Editing an antibody Fv against a DUF2958 domain-containing protein

The surface we will look at belongs to a DUF2958 domain-containing protein. It takes in strands bearing hydrophobic side chains, a short glycine-rich loop and an acidic stretch at the C-terminus. All structures and outcomes here came from computed predictions of the interface, not from measurements.

The target was: MIEIQRERRGYDFVPTEATEWAKLYSTENVKAGEKLLVAHYFIGGMDWYVAEIDVEASLAFGYAMLRQGGDEWGYFSLDELEKIAVHPIAVVERDLYWTPKPAREVLPPEAWDWGE

The starting Fv was: VH: DVQLQESGPSLVKPSQTLSLTCSVTGDLFTVRSWSWIRKFPGNRLEYMGYVDPVGKTKYNPSLKSRISITRDTSKNQYYLDLNSVTTEDTATYYCANKKLYYWGQGTLVTVSA VL: DIVLTQSPATLSVTPGNSVSLSCRASQSISSFLHWYQQKSHESPRLLIKYASRLLSGIPSRFSGSGSGTDFTLSINSVETEDFGMYFCQQSYSKNYTFGGGTKLEIK

Binder residues carry H: or L: for the heavy or light chain, target residues have no prefix, and numbering is sequential along each chain. At each step, a script edited the incumbent, the best design so far.

Step 1. We begin with H:Val31Arg/L:Ser30Trp. The valine lay against Trp48 and Leu66, and the serine grazed Trp114. The modelled interaction got far weaker. The Fv sat differently, with the arginine hydrogen-bonded to Tyr25 and, backbone to backbone, to Tyr75, while the tryptophan found no lasting partner. A charge probably suited the hydrophobic patch poorly, though either edit could have been responsible.

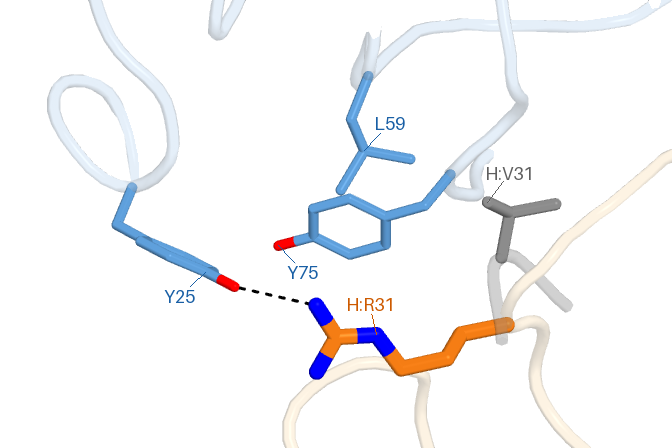
H:Val31Arg near Tyr25, Leu59 and Tyr75, with the old binder laid onto the new pose (old side chain gray, new orange, target residues blue). Only one of the repeated predictions is pictured each time, with dashes for its possible hydrogen bonds; the discussion ignores those that don't recur across predictions.

Step 2. In H:Asn97Gly/L:Tyr92Phe, the asparagine had brushed Gln68 and Gly69, and the tyrosine Glu116. The pair was predicted to be strongly deleterious. Glycine made no stable contact, phenylalanine skimmed Gly115 and Glu116, and the Fv shifted, taking H:Val31 off Trp48 and Leu66. Glycine may have loosened CDR-H3.

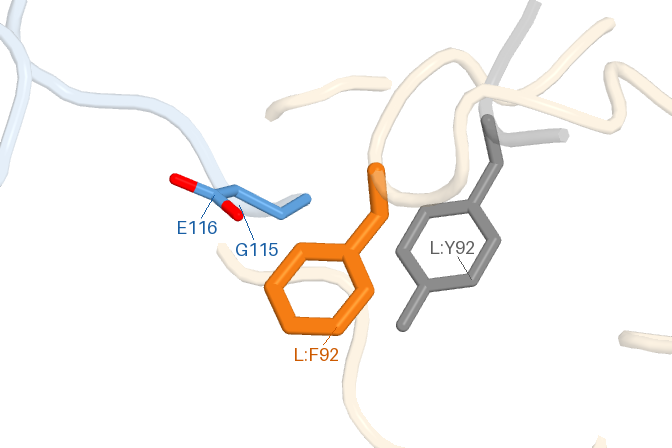
L:Tyr92Phe beside Gly115 and Glu116.

Step 3. H:Val54Leu changed a CDR-H2 residue nestled against Leu59, Tyr75 and Phe76. The modelled interaction weakened. In a different pose, leucine met Leu24, Tyr25 and Leu59, leaving Tyr75 and Phe76 behind. This site may prefer a side chain that branches close to the backbone, as valine does.

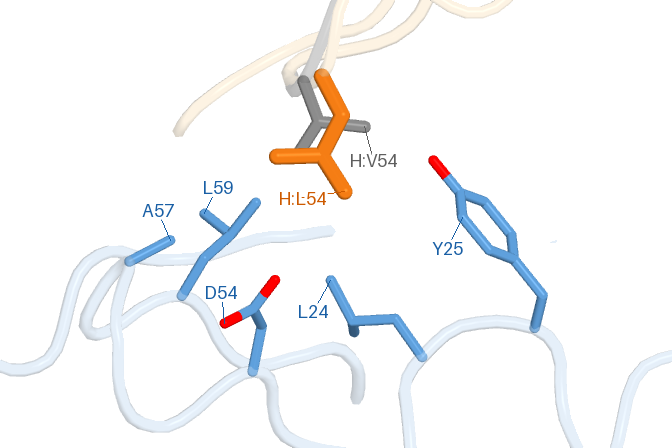
H:Val54Leu near Leu24, Tyr25 and Leu59, with the old binder laid onto the new pose.

Step 4. L:Tyr92Asn replaced the CDR-L3 tyrosine that just reached Glu116. This was predicted to be neutral, and the incumbent stayed. Asparagine only grazed Trp114 and Gly115, apparently trading one marginal contact for another.

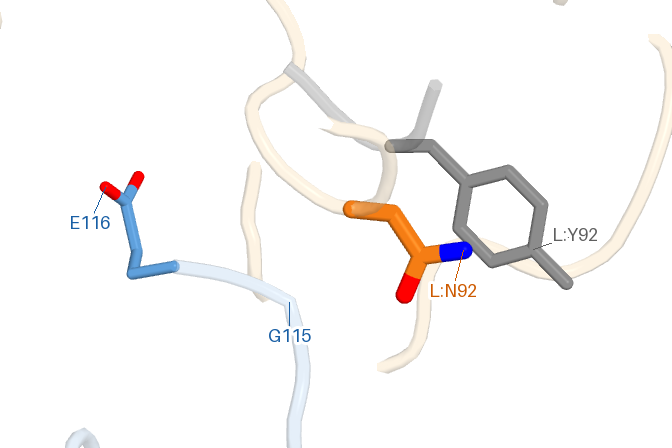
L:Tyr92Asn beside Gly115 and Glu116.

Step 5. Next came H:Arg32Tyr/H:Tyr101Phe. The arginine had hydrogen-bonded to the backbone of Leu66 and Arg67, while the tyrosine rested on Gln68 and Gly69. The modelled interaction became much weaker. In a shifted pose, phenylalanine kept the loop contacts, but the new tyrosine lay against Glu72. Losing arginine's hydrogen bonds was the likelier cause.

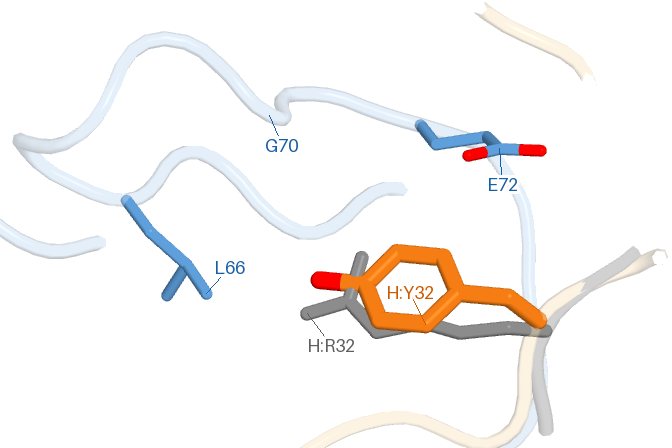
H:Arg32Tyr near Leu66, Gly70 and Glu72, with the old binder laid onto the new pose.

Step 6. H:Val31Ile/H:Lys99Arg altered the CDR-H1 valine on Trp48 and Leu66 and a CDR-H3 lysine bonded to the Asp71 backbone. Predicted to be beneficial, both edits entered the incumbent. Isoleucine kept valine's partners and added Met46, while arginine settled against Gly69. The extra carbon plausibly filled the hydrophobic patch better, but neither edit was tested alone.

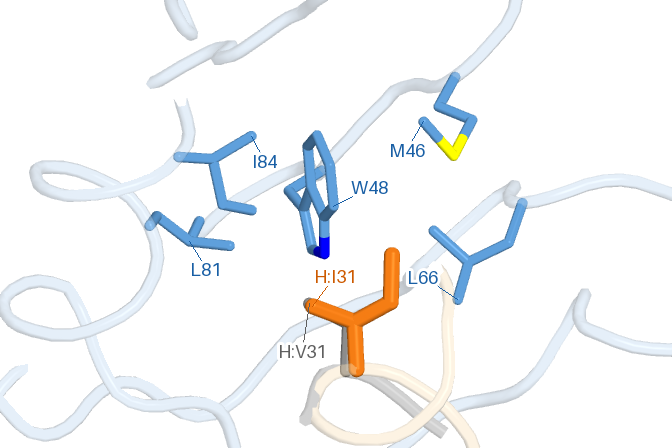
H:Val31Ile among Met46, Trp48 and Leu66.

Step 7. In L:Phe32His/L:Ser93Thr, the phenylalanine had touched Glu110, Asp113 and Trp114, and the serine had no regular partner. The modelled interaction got stronger, and both edits were kept. Histidine stayed against Glu110 and Trp114 and hydrogen-bonded to Asp113, while threonine brushed Gly115. New hydrogen bonds also joined L:Ser30 to Asp113, L:Tyr92 to Gly115 and H:Arg32 to Gln68. A polar ring may suit this acidic stretch, though the gain belonged to the pair.

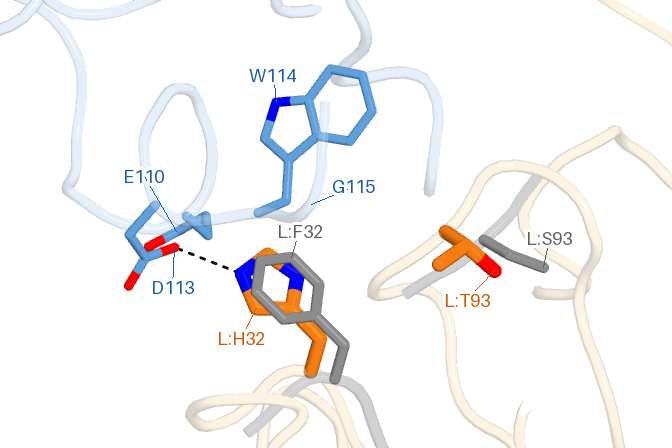
L:Phe32His/L:Ser93Thr with Glu110, Asp113, Trp114 and Gly115.

Step 8. L:His32Leu exchanged that histidine, with its contacts to Glu110, Asp113 and Trp114. The edit was predicted to be deleterious. Leucine retained only Trp114, suggesting that hydrophobic contact alone could not replace engagement of the acidic residues.

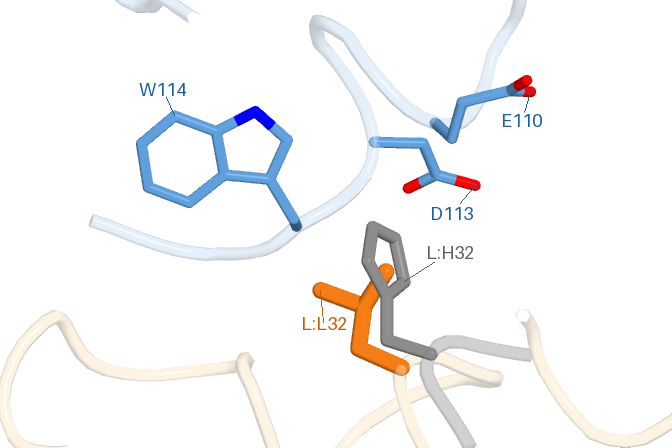
L:His32Leu facing Glu110, Asp113 and Trp114.

Step 9. H:Val54Ile/L:His32Arg changed the same histidine and the valine on Leu59, Tyr75, Phe76 and now Ser77. The modelled interaction was essentially unchanged, so neither edit was kept. Isoleucine, beta-branched like valine, preserved those contacts. Arginine touched Trp114 and bonded to the backbone of Glu110 and Asp113, perhaps offsetting hydrogen bonds lost elsewhere.

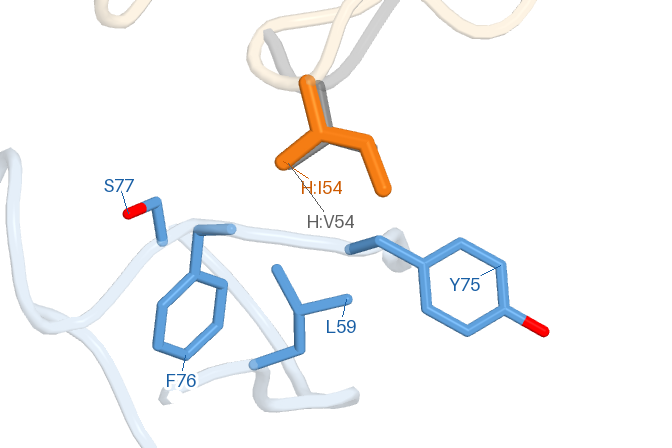
H:Val54Ile against Leu59, Tyr75, Phe76 and Ser77.

Step 10. H:Tyr101Lys/L:Ser30Lys replaced the tyrosine on Gln68 and Gly69 and the serine bonded to Asp113. A far weaker modelled interaction followed. L:Lys30 bonded to the Asp113 backbone, but H:Lys101 scarcely reached Gln68, and the shifted pose cost H:Arg32 its backbone bonds. A looser hold on the glycine-rich loop probably contributed.

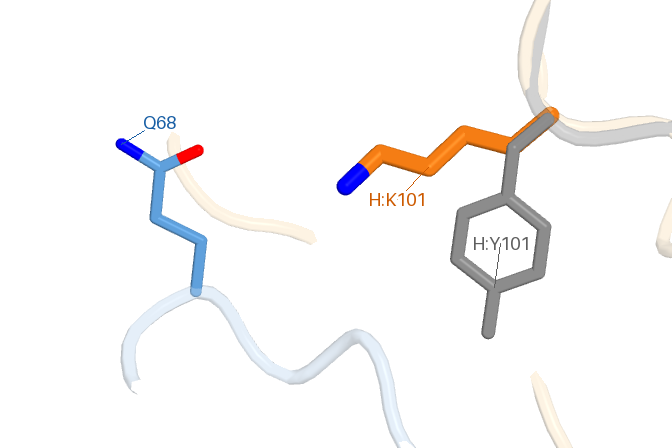
H:Tyr101Lys near Gln68, with the old binder laid onto the new pose.

Step 11. H:Lys98Arg edited a CDR-H3 lysine that lay against Glu72 in a salt bridge. It was predicted to be beneficial and joined the incumbent. Arginine kept the bridge and added a hydrogen bond to the Trp73 backbone, likely because its broad guanidinium group can serve two partners. Elsewhere, L:Lys94 gained contacts with Glu116.

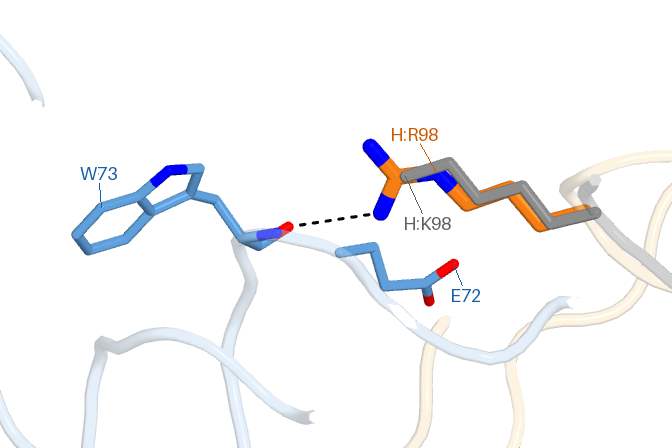
H:Lys98Arg with Glu72 and Trp73.

Step 12. In H:Pro53Gly/H:Tyr101Ile, the proline had grazed Tyr75, and the tyrosine had covered Gln68 and Gly69. The modelled interaction weakened sharply. Glycine still grazed Tyr75, isoleucine kept only Gly69, and H:Arg32 lost its bond to Gln68. Releasing Gln68, making CDR-H2 more flexible, or both could explain the loss.

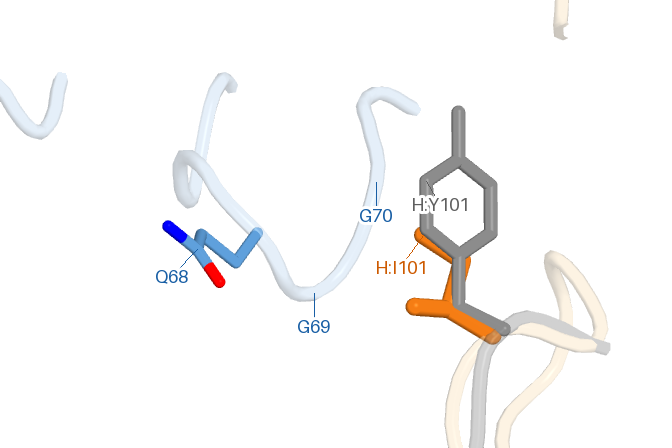
H:Tyr101Ile beside Gln68, Gly69 and Gly70.

Step 13. H:Arg98Pro/H:Tyr101Lys changed the arginine on Glu72 and Trp73 and the tyrosine on Gln68 and Gly69. This was predicted to be severely deleterious. The Fv could not be placed reliably, so no new contacts could be read. Proline cannot form the salt bridge and may also have distorted CDR-H3.

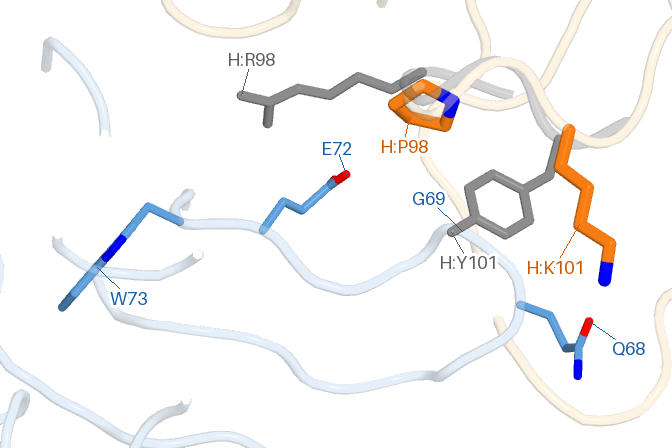
H:Arg98Pro/H:Tyr101Lys laid onto the earlier design's pose, near Gln68, Gly69, Glu72 and Trp73.

Step 14. L:Tyr50Ser concerned a CDR-L2 tyrosine leaning on Glu110. The modelled interaction got much weaker. Serine hydrogen-bonded to Glu110, but L:His32 lost its bond to Asp113. The ring's bulk seemingly mattered more than the new bond, perhaps by supporting the histidine.

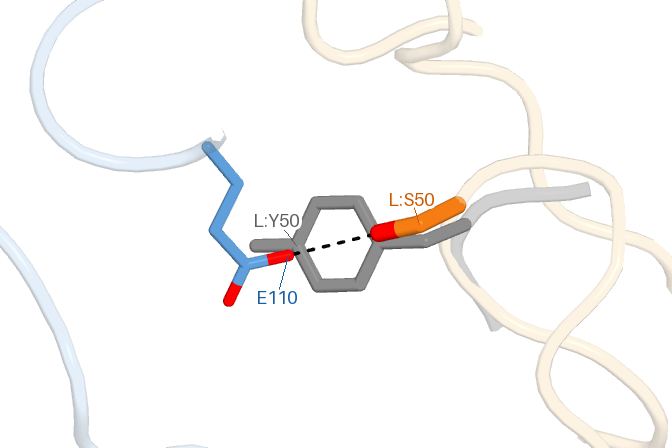
L:Tyr50Ser beside Glu110.

Step 15. H:Tyr101Thr/L:Lys94Asp replaced the tyrosine on Gln68 and Gly69 and a lysine that touched Trp114 and formed a salt bridge with Glu116. The pair was predicted to be neutral and was not adopted. Threonine touched Gly69 and bonded to the Gln68 backbone, possibly standing in for the ring. Aspartate merely brushed Trp114, and the contacts did not explain why losing Glu116 was tolerated.

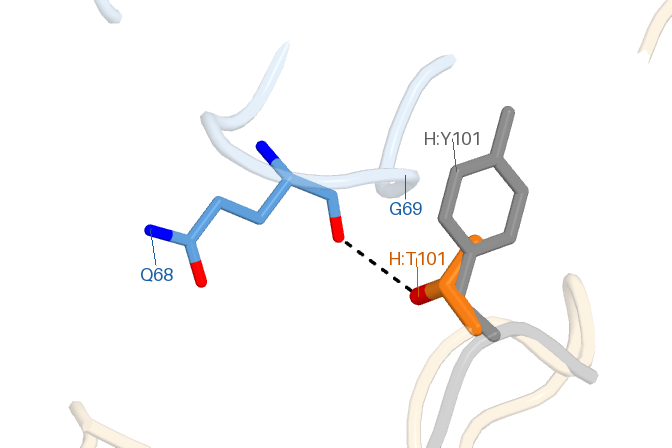
H:Tyr101Thr beside Gln68 and Gly69.

Step 16. In H:Arg32Lys/L:Lys94Thr, the arginine had bonded to the backbone of Arg67 and Gln68, and the lysine had engaged Trp114 and Glu116. The modelled interaction became far weaker. The pose shifted, H:Lys32 had no lasting contact, and threonine only skimmed Glu116. Since step 15 tolerated replacing L:Lys94, losing the arginine was the likelier cause.

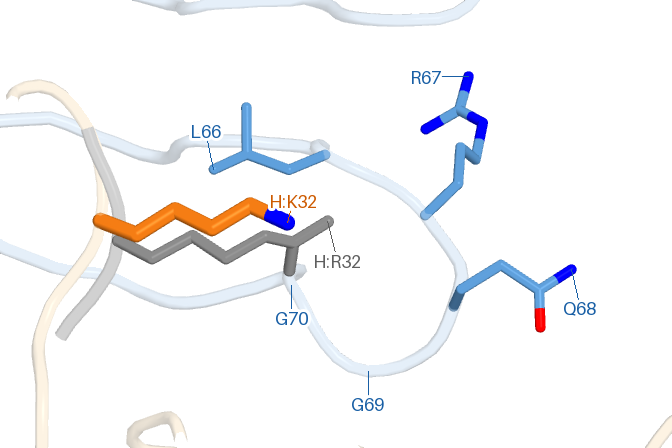
H:Arg32Lys near Leu66, Arg67 and Gln68.

The best design overall was the incumbent from step 11, carrying H:Val31Ile/H:Lys98Arg/H:Lys99Arg/L:Phe32His/L:Ser93Thr. Its interface was confidently predicted, and its modelled interaction was far stronger than at the start.

Its sequence was: VH: DVQLQESGPSLVKPSQTLSLTCSVTGDLFTIRSWSWIRKFPGNRLEYMGYVDPVGKTKYNPSLKSRISITRDTSKNQYYLDLNSVTTEDTATYYCANRRLYYWGQGTLVTVSA VL: DIVLTQSPATLSVTPGNSVSLSCRASQSISSHLHWYQQKSHESPRLLIKYASRLLSGIPSRFSGSGSGTDFTLSINSVETEDFGMYFCQQSYTKNYTFGGGTKLEIK

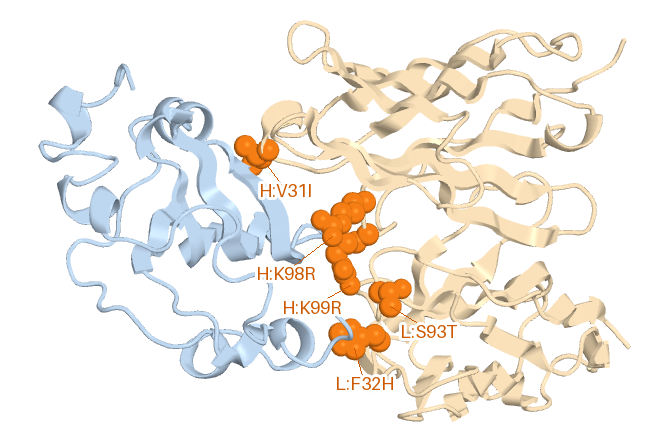
The final complex, with the target pale blue, the binder pale orange and the side chains that differ from the start as orange spheres.

So what does this target want? On the strands, the predictions favored beta-branched hydrophobic side chains: H:Ile31 against Leu66, and valine or isoleucine at H:54 against Leu59, Tyr75 and Phe76. Around the glycine-rich loop, they favored H:Arg32 for the backbone of Arg67 and Gln68, and H:Arg98 for Glu72 and Trp73. At H:101 they favored a residue engaging both Gln68 and Gly69, tyrosine or possibly threonine. Along the acidic stretch, they favored the ring of L:Tyr50 on Glu110 and a hydrogen-bond donor at L:32 that also touched Trp114.

The predictions argued against leucine at H:54 or L:32 and serine at L:50. Less certainly, because these edits came in pairs, they also argued against a charge at H:31, replacing H:Arg32 even with lysine, lysine or isoleucine at H:101, glycine at H:53 or H:97, and proline at H:98.